User: How does a binder grip a surface where greasy side chains sit among charged ones, when burying a charge without a partner is costly? My target is an Asp23/Gls24 family envelope stress response protein from an unclassified Candidatus Omnitrophota bacterium, possibly just one domain of it.

Target sequence: MIGEKETKTDMGKIKIHSKAIRSIAAIAAMEVEGVLMIYSGSLGKILEIIGKDMNFMAIKVDLKANNEIDMSVAIAVEYGRDIPKVAADVQENIRYNLEKMTGLIPVNIDVKVKTIEKKK

Starting nanobody: QVQLQESGGGLVQPGGSLRLSCAASGDVSSIDNVGWYRQSPGKQRELVATIFNGGETSHVYSVKGRFTISRENAKNAWYLQMNSLKPEDTGVYYCHAETFNDEESWGQGTQVTVSS

Advisor: It has to match both shape and chemistry. All structures and outcomes here come from prediction, so real binding may differ. Numbering runs sequentially along each chain, without an antibody scheme, and substitutions are always in the binder. The starting nanobody has no reliably modelled position on the target.

User: Would a variant with Phe52Asp in CDR2 and Glu98Asp in CDR3 outcompete the start?

Advisor: No, it is predicted to lose. Neither design docks convincingly, so contacts cannot explain the difference. The start remains the best design so far.

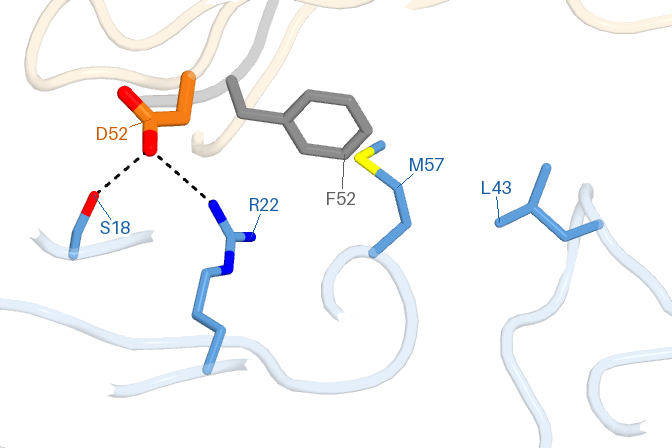
Phe52Asp near target Arg22, Leu43 and Met57, with old side chains gray, new ones orange and target residues blue. Here and below, any dashes link polar atoms that lie close in one sampled model; the text goes by what most predictions agree on, which may be fewer bonds.

User: Are Ser30Pro in CDR1 and Phe100Met in CDR3 bad news for binding?

Advisor: No, predicted binding rises, and a credible pose appears. Binder Met100 lies against target strand residues Lys60, Val61 and Asp62, while binder Pro30 grazes that Asp62. Flexible methionine may fit the strand and proline may steady its loop, though their effects are not separated. This becomes the best design so far.

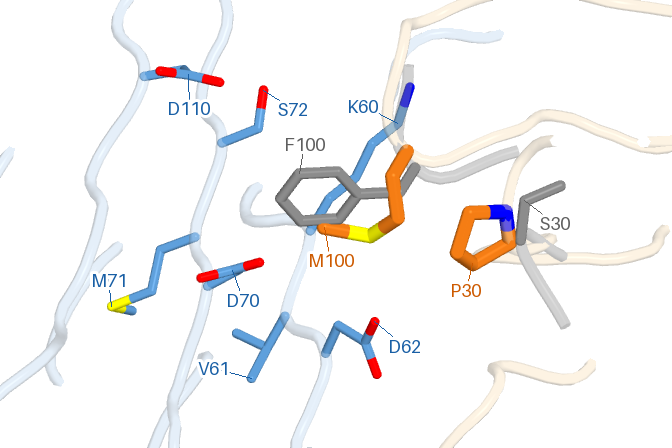
Phe100Met and Ser30Pro with target Lys60, Val61 and Asp62.

User: Before I order Glu56Asp in CDR2 with Met100Phe, do they hurt binding?

Advisor: Yes, modelled binding suffers. Binder Glu56 forms a salt bridge with target Arg22 and hydrogen bonds to target Ser18 and the Lys19 backbone; the shorter aspartate only rests against Lys19. Binder Phe100 extends its contacts to target Asp70, Met71 and Ser72, but that apparently does not compensate.

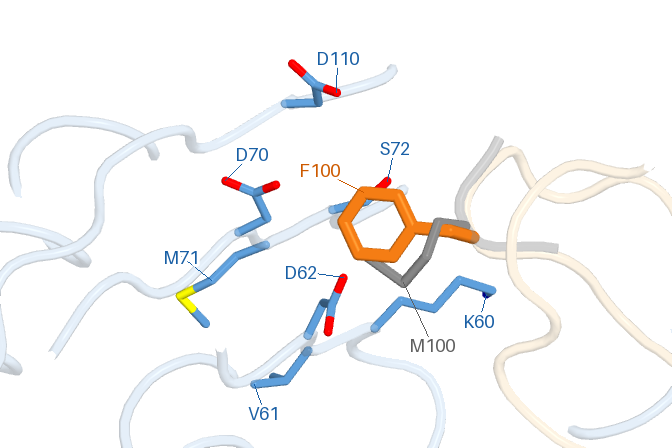
Met100Phe with target Lys60 to Asp62 and Asp70 to Ser72.

User: What is your best estimate for Phe52Tyr with Asn53Lys, both in CDR2?

Advisor: They weaken binding, by this estimate. Binder Phe52 sits against target Arg22, Phe56 and Met57, and tyrosine loses Phe56. Binder Lys53 gains a salt bridge to target Asp62 but gives up asparagine's hydrogen bonds to target Arg22 and the Val61 backbone. The new charge pair seems a poor trade.

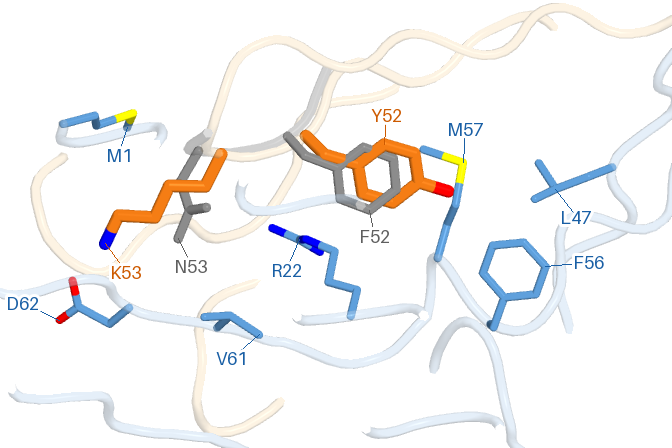
Asn53Lys and Phe52Tyr with target Arg22, Phe56, Met57, Val61 and Asp62.

User: Might Pro30Asp with Thr57Asp in CDR2 bind more poorly?

Advisor: Yes, poorer binding is expected. Binder Asp57 hydrogen bonds to target His17, and binder Asp30 only brushes target Met1. The pose shifts, binder Asn53 loses its hydrogen bonds, and binder Phe52 leaves target Phe56. Those losses may outweigh the gains.

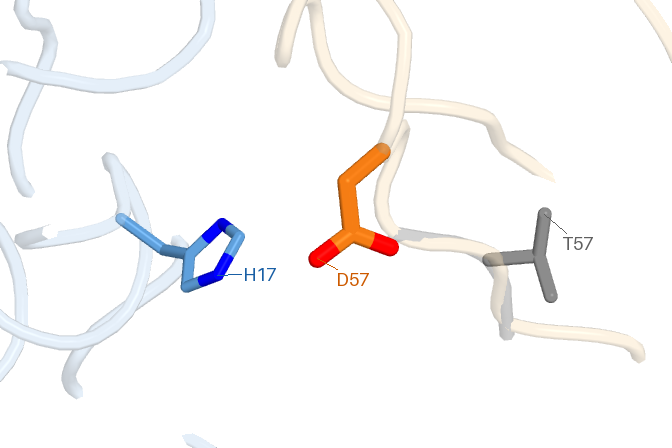
Thr57Asp beside target His17, with the old binder laid onto the new pose.

User: Characterise the outcome of Gly54Ala with Ser58Lys, both in CDR2.

Advisor: Greatly impaired predicted binding, with no dependable pose. Binder Gly54 lies close to target Ile2, Gly3, Ser18 and Arg22, where even a methyl group might crowd. Binder Ser58 skims target Met54 and Met57, which may not welcome a charge. Either could be responsible.

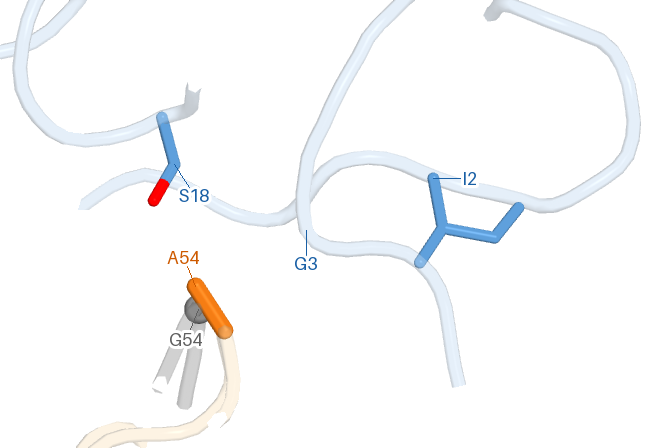
Gly54Ala with target Ile2, Gly3 and Ser18.

User: Would Asn53Trp with Gly54Leu outcompete the best design so far?

Advisor: No, it is predicted to lose badly, and it no longer docks convincingly. Two bulky side chains replace a small hydrogen-bonding residue and a glycine. I infer that this turn of CDR2 has little room, or needs glycine's backbone freedom.

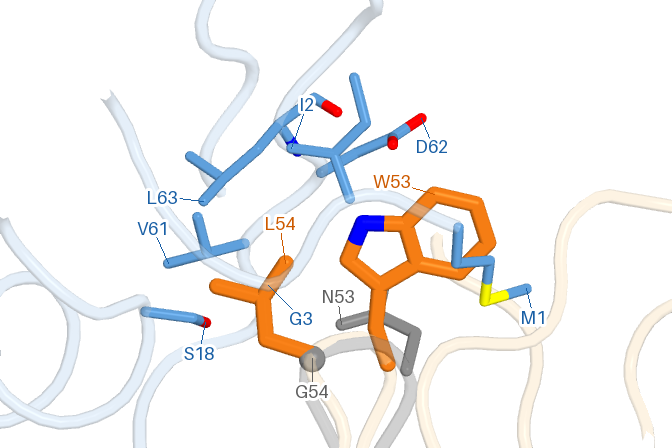
Asn53Trp and Gly54Leu laid onto the earlier pose, near target Met1, Ser18 and Val61.

User: Is Phe52Asp with Met100Phe bad news?

Advisor: Yes, predicted binding suffers severely and the pose becomes uncertain. Aspartate puts a charge where the binder's ring meets target Phe56 and Met57. Met100Phe keeps a pose when paired with Glu56Asp, so suspicion leans toward Phe52Asp, without proof.

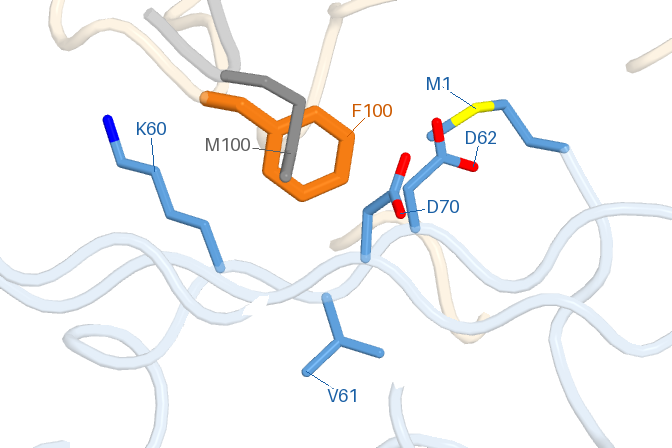
Met100Phe with target Lys60, Val61, Asp62 and Asp70.

User: Before I order Asn33Asp in CDR1 with Phe52Tyr, do they hurt?

Advisor: Yes, heavily in the prediction, leaving no trustworthy pose. Binder Asn33 only grazes target Lys60, and an acid might seem a natural partner for it. The contacts don't explain this result, although Phe52Tyr keeps a pose alongside Asn53Lys, which casts some suspicion on the aspartate.

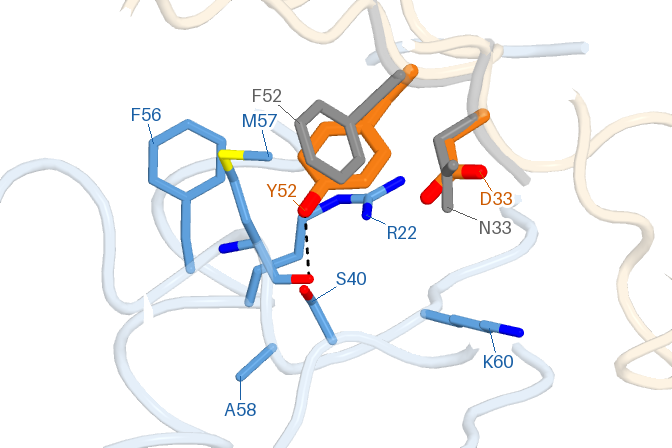
Phe52Tyr and Asn33Asp with target Arg22, Phe56, Met57 and Lys60.

User: Do you estimate that Pro30Ser with Glu56Asp strengthens, weakens or preserves binding?

Advisor: Weakens, by this estimate. Binder Ser30 loses proline's light touch on target Asp62. Binder Asp56 rests on target Lys19 and Met57 but again lacks glutamate's salt bridge and hydrogen bonds, suggesting that reach matters in this pose.

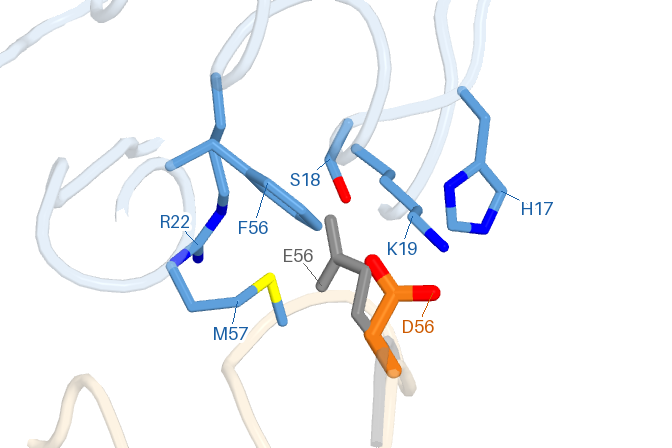
Glu56Asp with target Ser18, Lys19, Arg22 and Met57.

User: Might Ile31Leu in CDR1 with Phe52Lys bind more poorly?

Advisor: Yes, much poorer binding is expected, with no settled pose. Binder Ile31 has no lasting target contact, so lysine is the likelier cause: it removes the ring and brings positive charge toward target Arg22.

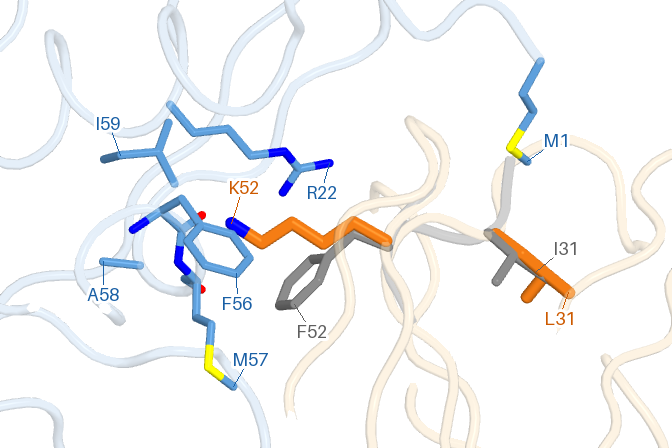
Phe52Lys and Ile31Leu laid onto the earlier pose, near target Arg22, Phe56 and Met57.

User: Characterise Asn53Tyr with His96Tyr in CDR3.

Advisor: Severely impaired predicted binding, without a reliable pose. Binder Asn53 loses the compact amide that bonds to target Arg22 and Val61, and binder His96, which rests on target Ser42, grows larger. Crowding at either position is plausible.

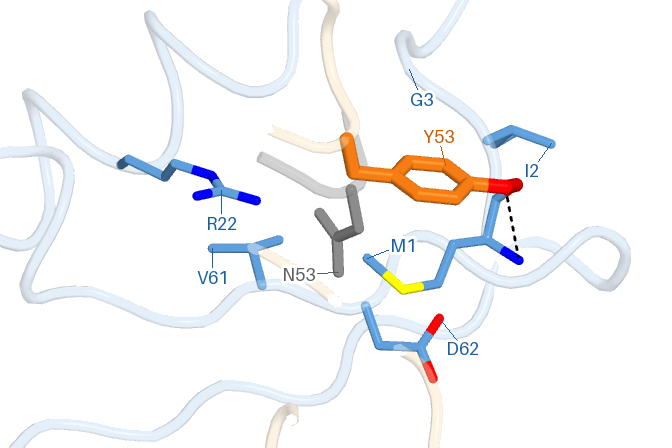
Asn53Tyr with target Met1, Arg22, Val61 and Asp62.

User: Would Ser58Trp with Glu98Tyr outcompete the best design so far?

Advisor: No, plausibly it would lose, according to the prediction. Binder Trp58 finds target Ile49 and Ile50, and binder Tyr98 finds target Leu43 and Ile46. But the pose shifts, and the salt bridges from binder Glu98 to target Lys60 and binder Asp32 to target Arg22 disappear. Extra greasy contact apparently cannot replace them.

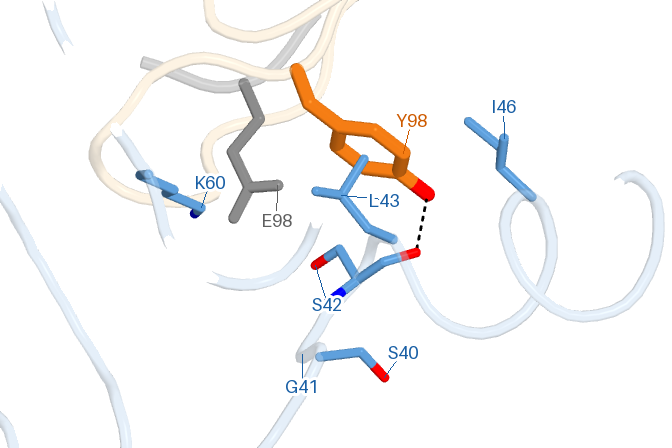
Glu98Tyr with target Ser42, Leu43, Ile46 and Lys60.

User: Is Thr50Trp in CDR2 with Asp102Leu in CDR3 bad news?

Advisor: No, good news: predicted binding rises. Binder Thr50 hardly reaches target Met57, whereas tryptophan lies against target helix residues Leu43 and Leu47. Binder Leu102 gives up aspartate's salt bridges to target Lys60 and Lys112, but packs against both lysines and target Ser72, Val73 and Ala74. Burying more nonpolar surface probably helps, though neither substitution is isolated. Binder Glu56 also leaves target Lys19 and Phe56. This is now the best design so far.

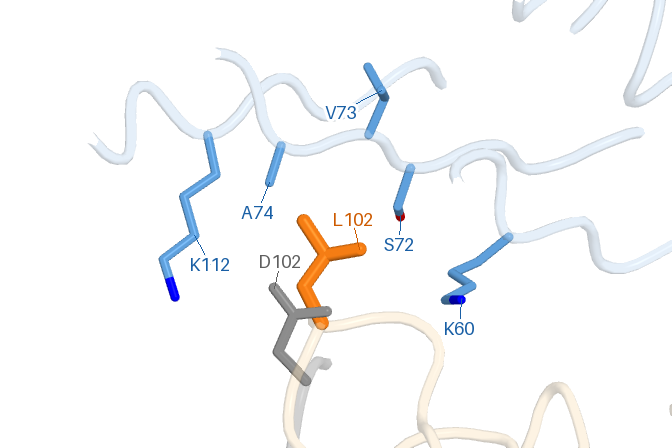
Asp102Leu with target Lys60, Ser72, Val73, Ala74 and Lys112.

User: Before I order Glu56Asp with Thr57Ala, do they hurt?

Advisor: No, they are predicted to help. Binder Glu56 now bonds to target His17 and Ser18, with no Arg22 salt bridge to lose, which may make shortening it cheaper than before. Neither new residue holds a steady contact, so any benefit looks indirect. Binder Asn33 settles against target Leu43 and Met57, while binder Asn53 loses a hydrogen bond to target Arg22 and gains one from its backbone to target Ser18. Both substitutions join the best design so far.

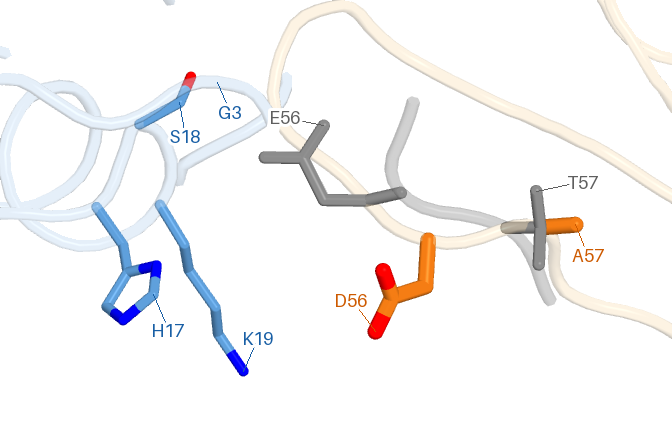
Glu56Asp and Thr57Ala near target His17, Ser18 and Lys19.

User: What is your estimate for Glu98Lys with Asn101Asp, both in CDR3?

Advisor: They weaken binding greatly, by this estimate, and no clear pose survives. Binder Glu98 pairs with target Lys60 and hydrogen bonds to the backbone of target Ser42 and Leu43. Reversing its charge probably turns attraction into repulsion. Binder Asn101 has no stable contact, making it the lesser suspect.

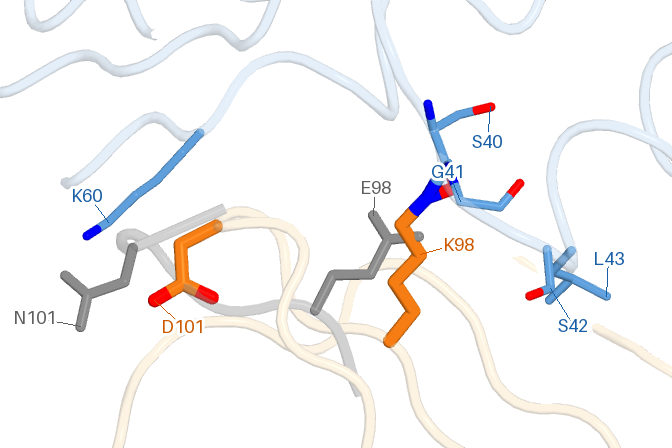
Glu98Lys and Asn101Asp with target Ser42, Leu43 and Lys60.

User: Might Gly55Thr in CDR2 with Met100Leu bind more poorly?

Advisor: Yes, poorer binding is expected. Binder Leu100 keeps most of methionine's contacts, including a backbone hydrogen bond to target Ser72, but loses target Asp62. Binder Thr55 just brushes target Ser18, and binder Phe52 slips off target Phe56. Branching at position 100 or losing a flexible glycine could each contribute.

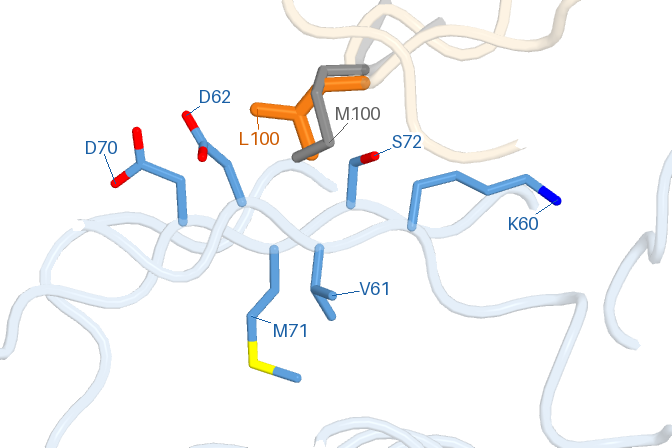
Met100Leu with target Lys60 to Asp62 and Asp70 to Ser72.

User: Characterise Asn33Pro with Met100Phe.

Advisor: Strongly impaired predicted binding, though the variant still docks. Binder Pro33 keeps target Leu43 but loses Met57, and binder Phe100 loses target Asp62. Neighbouring binder Asp32 drops its hydrogen bond to the target Val61 backbone while gaining one to Lys60, so proline may be distorting CDR1.

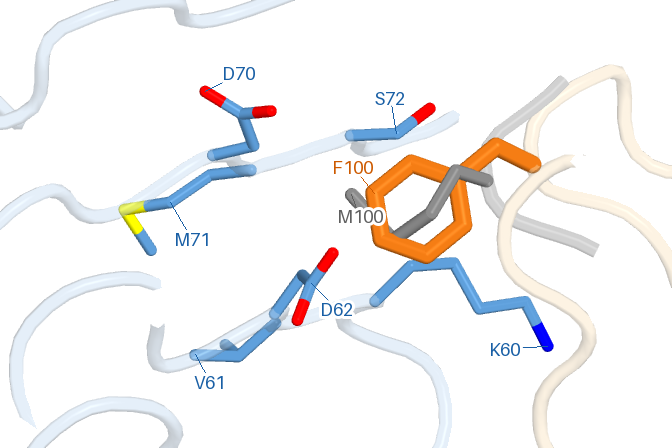
Met100Phe with target Lys60, Val61, Asp62, Met71 and Ser72.

User: Would Phe52Ala with Leu102Met outcompete the best design so far?

Advisor: No, it is predicted to lose. Binder Met102 touches the same target residues as leucine. Binder Ala52, however, loses target Phe56 and scarcely reaches target Arg22 and Met57, so the missing ring is the likelier cause.

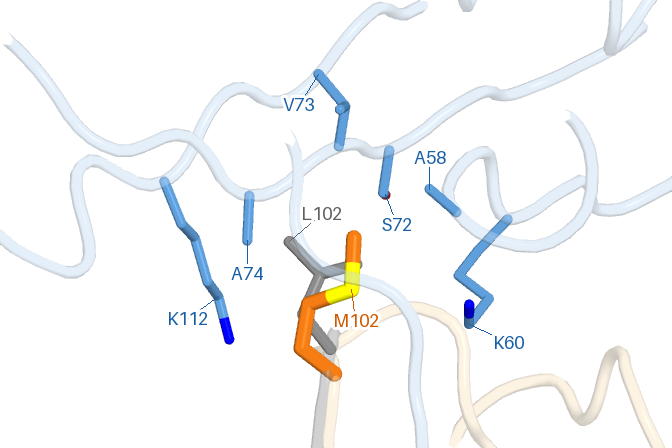
Leu102Met with target Lys60, Ser72, Val73, Ala74 and Lys112.

User: Which design comes out best overall?

Advisor: The one carrying Ser30Pro, Thr50Trp, Glu56Asp, Thr57Ala, Phe100Met and Asp102Leu. Its predicted binding is far better than the start's, although the modelled interface earns only moderate confidence.

Final sequence: QVQLQESGGGLVQPGGSLRLSCAASGDVSPIDNVGWYRQSPGKQRELVAWIFNGGDASHVYSVKGRFTISRENAKNAWYLQMNSLKPEDTGVYYCHAETMNLEESWGQGTQVTVSS

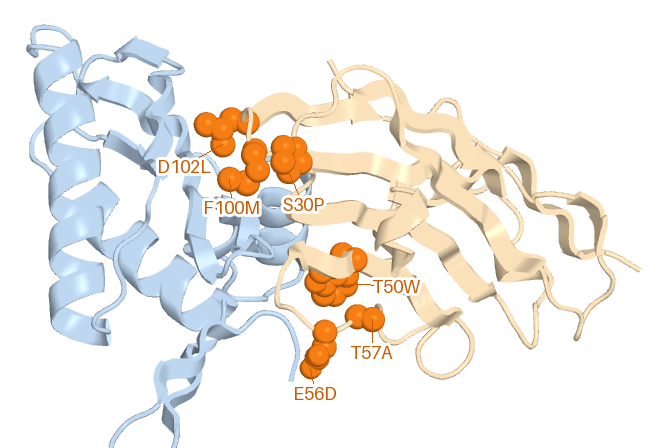
The final complex, with the target pale blue, the binder pale orange and side chains that differ from the start as orange spheres.

User: So what does this target want from a binder?

Advisor: The predictions favor nonpolar packing on both its helices and its strands. On the helical side, binder Trp50, with framework Tyr37 and Leu47, covers target Leu43, Ile46 and Leu47, while binder Phe52 lays its ring against target Arg22, Phe56 and Met57. On the strands, they favor flexible methionine at binder position 100, across target Lys60 to Asp62 and Asp70 to Ser72, and leucine at 102, against target Val73, Ala74 and the neighbouring lysines.

They also favor well-placed polar anchors: binder Asp32 paired with target Arg22, binder Glu98 paired with target Lys60, and compact binder Asn53 bonded to the target Val61 backbone. Binder Glu104 adds hydrogen bonds to target Ser42, though it is never varied.

The predictions argue against charge or a missing ring at binder position 52, bulk at 53 and 54, aspartate or proline at 33, and loss of the acid at 98. Since the substitutions all come in pairs, these preferences are inferences, and Glu56Asp shows that the same change can appear in a losing design or a winning one, depending on its surroundings.